# A nanobody against a Desulfoluna acyl carrier protein

The target was an acyl carrier protein from Desulfoluna, a member of a family of small helical proteins that shuttle acyl chains between enzymes. The binder was a nanobody (VHH) of 120 residues. Every structure and every effect on binding described here came from computation, not from experiment.

Target sequence: MTVLGKIQATLADILDVDAENIGTETYLFRDLDVESIDLLELAVSLSSEFNIDVNDDEVFLKTLRVYLSEPGDHITDTRAYLMEKYPYLTASRVDEILADQEGGPVLKVKDIADYVTWRSDAA

Starting nanobody: QVQLQESGGGLVQAGGSLRLSCAASGSTSSIYIMGWYRQAPGKEREQVAGITNLGNTAYADSVKGRFTISRDNDTVYLQMNSLKPEDTAVYYCAAKELRRRGSGLSVDYWGQGTQVTVSS

Predicted starting complex, target first:
Amino acid sequence: MTVLGKIQATLADILDVDAENIGTETYLFRDLDVESIDLLELAVSLSSEFNIDVNDDEVFLKTLRVYLSEPGDHITDTRAYLMEKYPYLTASRVDEILADQEGGPVLKVKDIADYVTWRSDAA
Amino acid sequence: QVQLQESGGGLVQAGGSLRLSCAASGSTSSIYIMGWYRQAPGKEREQVAGITNLGNTAYADSVKGRFTISRDNDTVYLQMNSLKPEDTAVYYCAAKELRRRGSGLSVDYWGQGTQVTVSS
Repeated sequence: MTVLGKIQATLADILDVDAENIGTETYLFRDLDVESIDLLELAVSLSSEFNIDVNDDEVFLKTLRVYLSEPGDHITDTRAYLMEKYPYLTASRVDEILADQEGGPVLKVKDIADYVTWRSDAA
Repeated sequence: QVQLQESGGGLVQAGGSLRLSCAASGSTSSIYIMGWYRQAPGKEREQVAGITNLGNTAYADSVKGRFTISRDNDTVYLQMNSLKPEDTAVYYCAAKELRRRGSGLSVDYWGQGTQVTVSS
């Protein structure tokens, strides 16, 4: 089973939904209505399934959401910041996020798969 | 089998505090997440707070900064400060075992629930 396939199955189990409704472009928050304990369970499940140390701030883009929701001018180049902070995101995905952020939380299933692959290569 | 026993619910005035406890007994060695859910009358059950066997925690946005989950062995606590009438609900302790099979179940064990009532 592929990395993506395992993540789809894990999400389906956690959320009690059909795995066929979960694609690469599926939003965790906007489409699946994921909540805080679901994310905690997902992090534990990914760590166990793939034998990696999952960092919640990295994988769930927690810092991004907090930073973008607060007034301030701490970063002069948001694109460069995101690429440095989240090295598993491609340049194309970062551009997509920046164009998409006004629609709410941007985290997608494909981001989780890319994180797992990146973290597994570093192990 | 795992049994979950809640305690600490009750009636409290707005702005007050309560501490909920949940003691797990039985075959607890495979429990990897414990947490609290709540259900107000006429509403769906919602997630409140969770804690892993490694101490990582998560909170619903509506309670963040006011509620603190903690763990001491097989007992989990929910410290609830600055309570609001909107926090009125039955609070359920929940536990999840680590499994790799798709069972379709998100929680393996539920407590019986403890009523929290916050008066204005």

The site was mostly helical. On the target, Ile37, Leu40 and Val44 formed a hydrophobic strip, with Glu35 and Ser36 at one end, Glu41 alongside, and Ser45, Ser48 and Glu49 beyond. Thr10, Asp13 and Asp56 lay on its flanks.

In the starting model, the nanobody's Tyr32 and Ile33 in CDR1 and Thr52 and Ala58 in CDR2 covered this strip, along with framework Tyr37 and Gln47. In CDR3, Lys96 formed a salt bridge with target Glu41, and Leu98 reached target Ser48. Numbering runs sequentially along each chain, not by an antibody scheme. All substitutions were in the nanobody, and each candidate was built on and compared with the best so far, the working design.

## The nanobody face over target Ile37 and Leu40

The candidate I33W + G50Y + A58D + S103N ranked lower than the start. Ile33 had packed against target Leu40 and Glu41, and Ala58 against Ser36 and Leu40. Gly50 in CDR2 had grazed target Ile37 and Leu40, while Ser103 in CDR3 just reached Asp13. The candidate had no reliable pose, so its contacts were unknown. Two added aromatic rings may have crowded the strip, and an aspartate beside a leucine may have been costly, but the effects could not be separated.

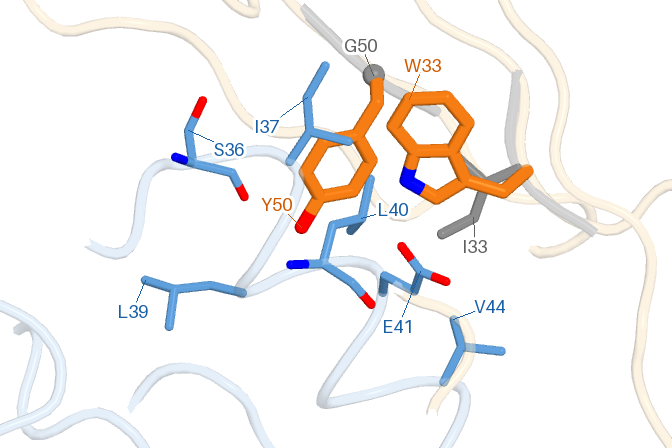
I33W and G50Y laid onto the starting pose near target Ile37, Leu40 and Glu41, with old side chains in gray, new ones in orange and target residues in blue. Here and below, any dashes link polar atoms that lie close in one sampled model; the text counts only contacts that most of the models share.

A58L + Y59N + K96R + R100K was predicted to destabilize the complex, and its placement was uncertain. Leucine added bulk where Ala58 already met the target. Tyr59 had hydrogen-bonded to target Ser36 through its backbone, which asparagine could in principle also do. Arginine kept the charge of Lys96, though its different shape may have suited target Glu41 less well. Arg100 in CDR3 had made no steady contact.

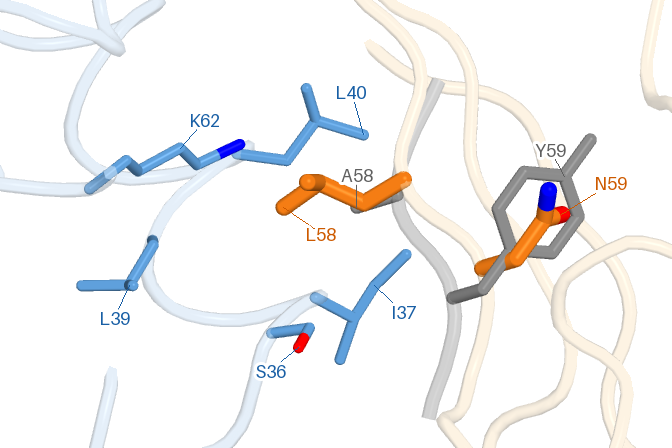
A58L and Y59N beside target Ser36, Ile37, Leu39 and Leu40.

G50Y + S106N was predicted to be deleterious. Both original residues had made only faint contact, Gly50 with target Ile37 and Leu40, and CDR3 Ser106 with target Ile14. No dependable pose emerged. Light contact at a glycine need not mean spare room, and the tyrosine may have held the surfaces apart, although it was not tested alone.

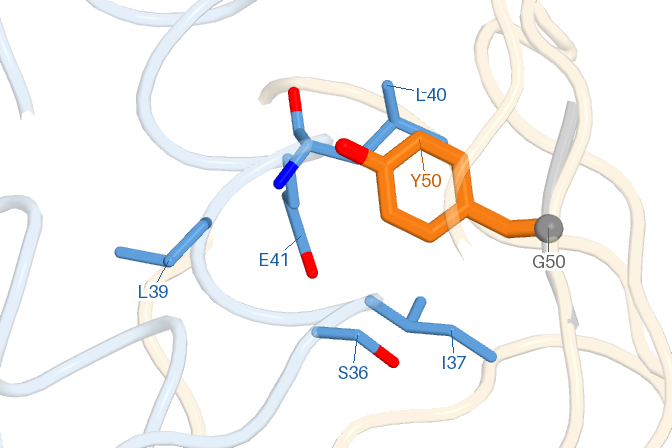
G50Y laid onto the starting pose near target Ser36, Ile37 and Leu40.

With T52W + T57I, both in CDR2, the candidate ranked lower and could not be placed with confidence. Thr52 had packed on target Leu40 and Val44, while Thr57 only brushed Leu40. Hydrophobic side chains might seem a natural match for these partners, but tryptophan was plausibly too large for a space that threonine already occupied.

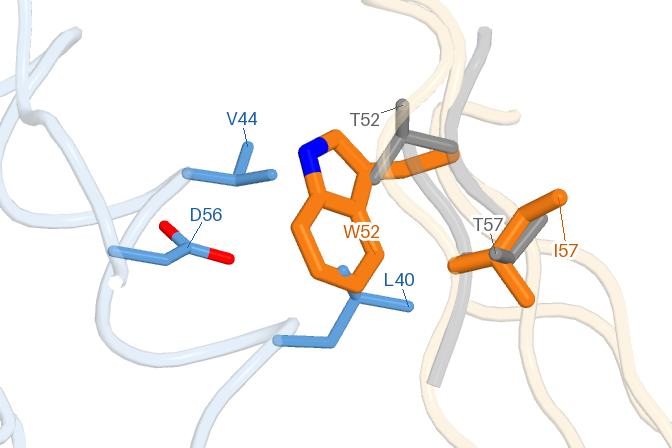
T52W and T57I laid onto the starting pose near target Leu40, Val44 and Asp56.

I33A alone was predicted to destabilize the complex. It cut back the side chain that had rested on target Leu40 and Glu41, and the model no longer settled on a pose. This single substitution suggested that position 33 needed more hydrophobic surface than a methyl group could supply. The starting nanobody remained the working design.

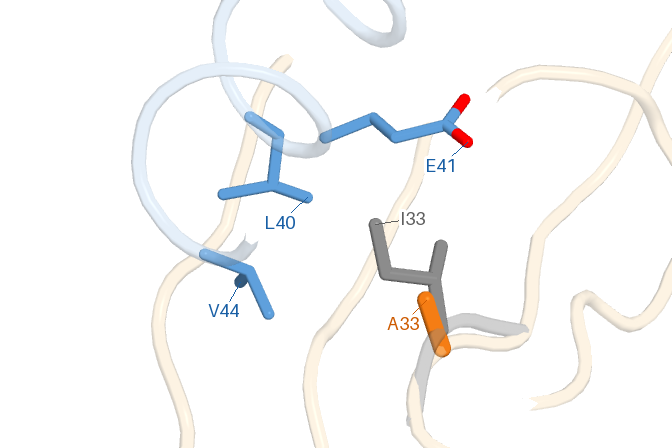
I33A laid onto the starting pose near target Leu40, Glu41 and Val44.

## CDR1, CDR2 and the reach of CDR3

I33L + G104T ranked higher and became the working design. Leu33 packed on the same target residues as isoleucine, Leu40 and Glu41. In CDR3, Gly104 had only skimmed target Asp13 and Asp16, whereas Thr104 packed on Thr10. That added foothold was a plausible source of the gain, but neither substitution was isolated.

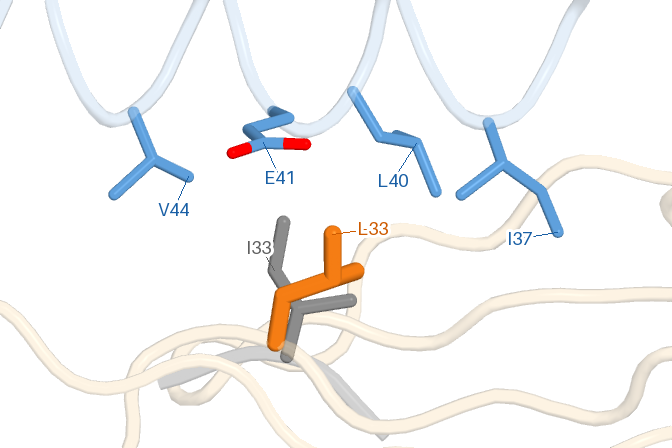
I33L beside target Ile37, Leu40, Glu41 and Val44.

T52S + L98F was predicted to be beneficial, and both substitutions were carried forward. Ser52 kept its contact with target Leu40 but gave up Val44. Leu98 by then barely reached target Ser48, and the larger Phe98 packed against it. Nanobody Ala58 also gained contact with target Ile37. Trimming CDR2 while extending CDR3 may have seated the nanobody more evenly along the helix.

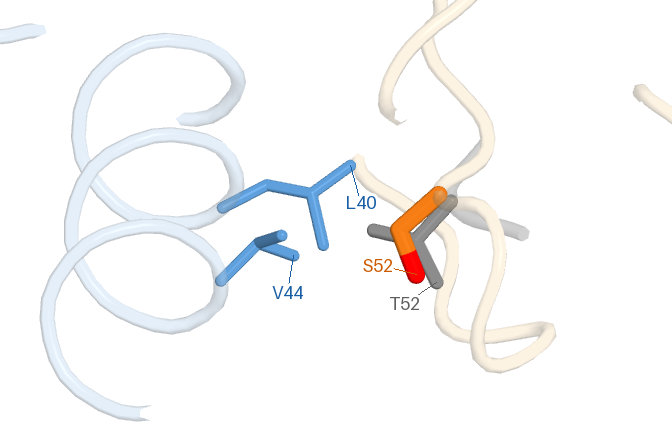
T52S beside target Leu40 and Val44.

The candidate N56S + A58S + E97R + T104G ranked far lower, with no trustworthy pose. In the working design, Thr104 had hydrogen-bonded to target Thr10 and packed on Thr10, Ser45 and Glu49, and glycine removed that side chain. Serine put a hydroxyl where Ala58 had met target Ser36, Ile37 and Leu40. Either change could have hurt. Asn56 in CDR2 had hardly touched target Leu40, and Glu97 in CDR3 had no steady partner.

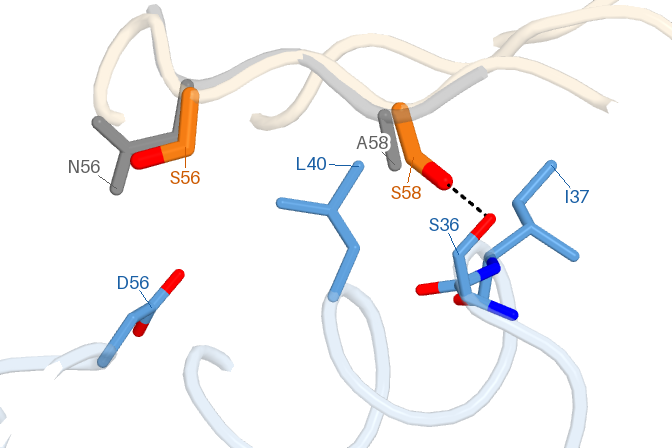
A58S and N56S near target Ser36, Ile37, Leu40 and Asp56.

## The binder's position 58 and the target's Ser36 end

By itself, A58G was predicted to be deleterious and was not kept. Without the methyl group, packing on target Ser36, Ile37 and Leu40 faded to a light touch. Nanobody Tyr32 stopped packing on target Glu41, and Gln47 lost both its packing on Glu35 and its hydrogen bond to the Ile37 backbone. Framework Asp61 came up against target Glu35, bringing like charges close. The cost therefore seemed to spread beyond the substituted position.

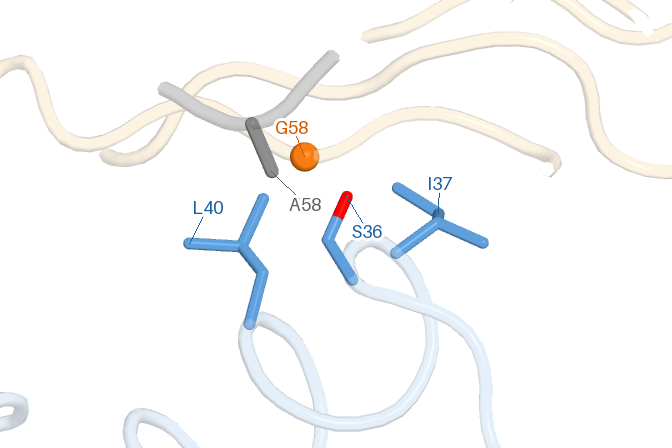
A58G beside target Ser36, Ile37 and Leu40.

L33I + M34I + A58G + E97I was predicted to stabilize the complex and became the working design. The pose shifted, and the restored Ile33 reached target Val44 as well as Leu40 and Glu41. Gly58 again touched the target only lightly, but neighboring Tyr59 gained backbone-to-backbone hydrogen bonds with target Ser36 and Ile37, and the Asp61 backbone bonded to Glu35. In exchange, nanobody Tyr32 lost its hydrogen bond and packing with target Glu41, and Gln47 its packing on Glu35.

Positions 34 in CDR1 and 97 in CDR3 had no steady target contact before or after, so any effect of theirs was probably indirect. Glycine may have let the backbones approach in the new pose, but given its result alone, the gain could be credited only to the combination.

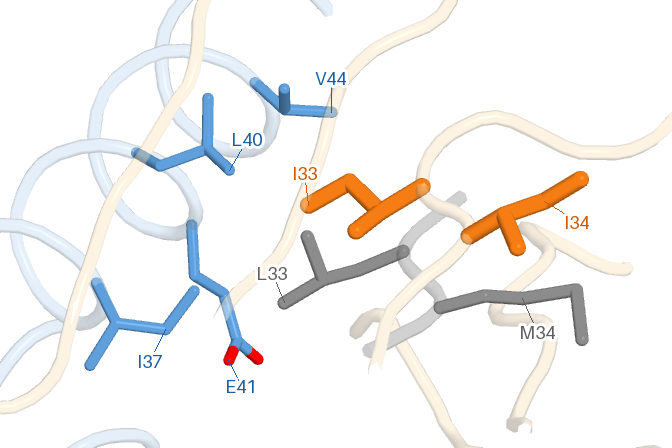
L33I and M34I near target Ile37, Leu40, Glu41 and Val44.

G58F + K96L was predicted to be strongly deleterious, and no reliable pose was found. Phenylalanine placed a ring where Gly58 lay near target Ser36, Ile37 and Leu40, next to the new backbone pairing. Leucine could not replace the salt bridge from Lys96 to target Glu41. Crowding and the lost charge were both reasonable explanations.

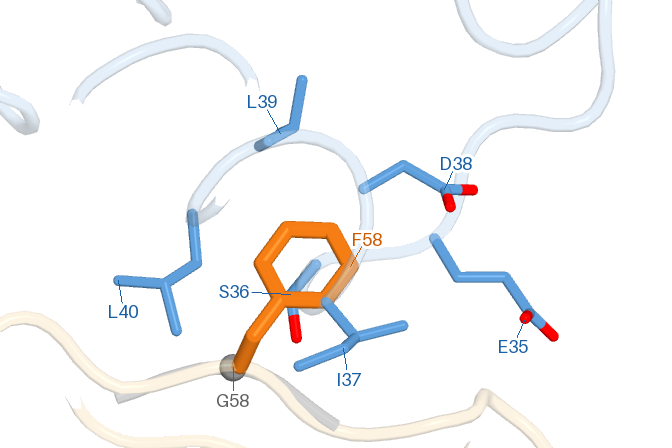
G58F laid onto the working design's pose near target Glu35, Ser36, Ile37 and Leu40.

N56I + G58V + K96N + L105W ranked far lower and could not be positioned with confidence. It too filled position 58 and removed the charge that paired with target Glu41. It also enlarged Leu105 in CDR3, which had packed on target Glu41 and Val44, and replaced Asn56, which had grazed Leu40 and Asp56. Every substitution of Lys96 had come with a larger residue at 58, so their costs remained entangled.

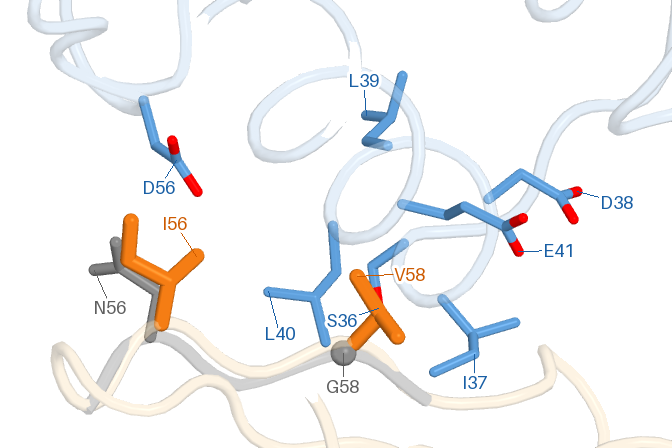
N56I and G58V laid onto the working design's pose near target Ser36, Ile37, Leu40 and Asp56.

## CDR3 and the target helix from Leu40 to Ser48

G50F + S52Y + F98N + R101H was predicted to destabilize the complex greatly, leaving its pose unresolved. Gly50 had lightly touched target Ile37 and Leu40, and Ser52 Leu40 and Val44. As before, aromatic rings at these positions may have lacked room. Meanwhile, a small polar amide replaced Phe98, which had spanned target Val44, Ser45 and Ser48. Arg101 in CDR3 had made no steady contact.

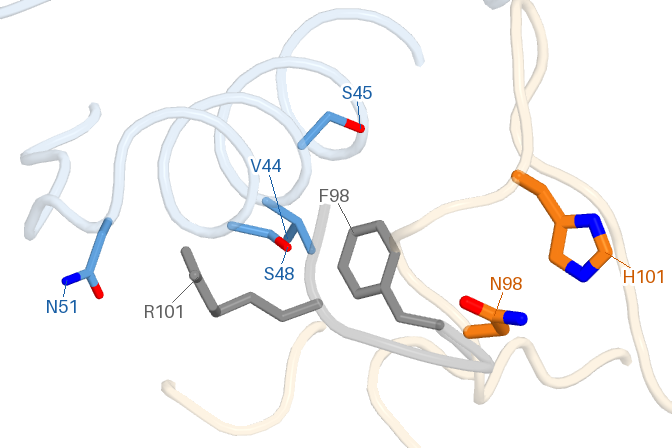
F98N and R101H laid onto the working design's pose near target Val44, Ser45, Ser48 and Asn51.

The single substitution D108G ranked higher and was carried forward. Neither residue at this CDR3 position made steady contact with the target, so contacts did not explain the gain. Removing a negative charge may have helped against an acidic target, or glycine may have eased the loop's conformation.

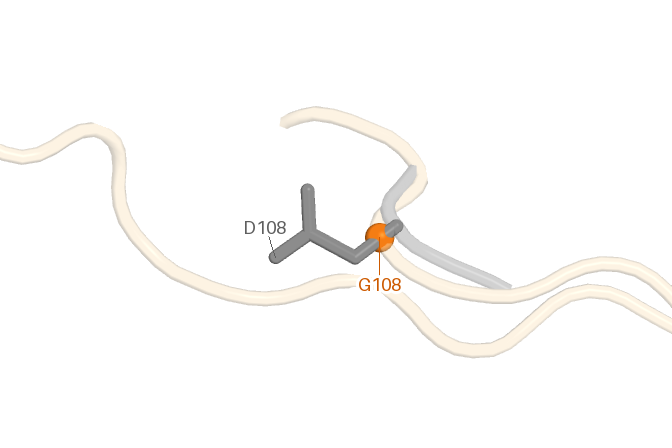
D108G, with no target residue close enough to be drawn.

I33L + I51L + F98M + R99V ranked far lower than the working design. Leu33 kept target Leu40 and Glu41 but lost Val44, and Met98 kept Ser48 but also lost Val44. Valine abolished a salt bridge between CDR3 Arg99 and target Asp13, and nanobody Leu105 stopped packing on target Glu41. Position 51 in CDR2 grazed target Leu40 either way. Leucine at 33 had earlier been part of an improvement, so the drop probably reflected the altered setting and these combined losses.

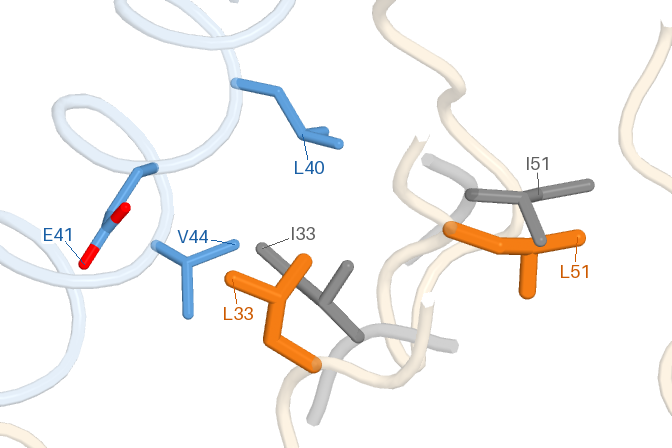
I33L and I51L near target Leu40, Glu41 and Val44.

## The whole interface

The best design overall was the candidate that added D108G. Relative to the start it carried M34I + T52S + A58G + E97I + L98F + G104T + D108G. It ranked far higher, and its predicted interface was confident.

Final nanobody: QVQLQESGGGLVQAGGSLRLSCAASGSTSSIYIIGWYRQAPGKEREQVAGISNLGNTGYADSVKGRFTISRDNDTVYLQMNSLKPEDTAVYYCAAKIFRRRGSTLSVGYWGQGTQVTVSS

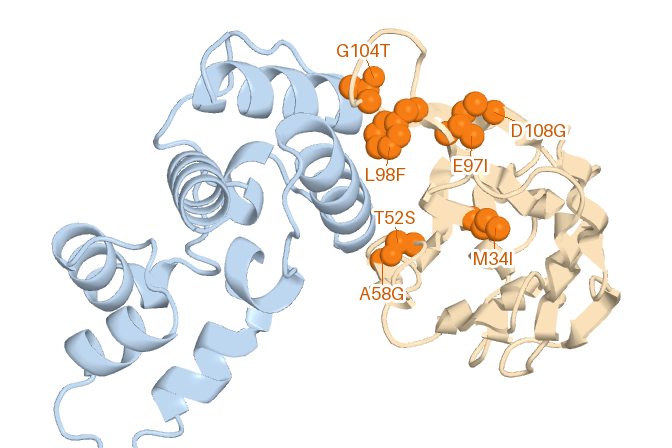
The final complex, with the target in pale blue, the nanobody in pale orange and side chains that differ from the start as orange spheres.

The predictions favored hydrophobic cover over the target's central helix. The nanobody's Ile33 lay on target Leu40, Glu41 and Val44, with Tyr32, Phe98 and Leu105 also converging on Val44 and Phe98 extending to Ser48. At one end, nanobody Gln47 packed on target Ile37, and the Tyr59 backbone paired with Ser36 and Ile37. The nanobody's Asp61 bonded to target Glu35 through its backbone, despite their like charges.

Around that core, the models favored positive partners for the target's acids: Lys96 for Glu41 and Arg99 for Asp13. Small polar CDR3 residues completed the edge, with Ser103 hydrogen-bonding to target Ser45 and Glu49, and Thr104 now packing on Asp13.

The predictions also favored small residues at nanobody positions 50, 52 and 58, though glycine at 58 succeeded only in combination. They argued against alanine at 33 and, less directly because those substitutions came in groups, against bulk at the three small positions, giving up Phe98 or losing either salt bridge. What this target appeared to want was a medium-sized aliphatic residue at 33, an aromatic at 98, well-placed positive charges and a CDR2 slim enough for the backbones to meet.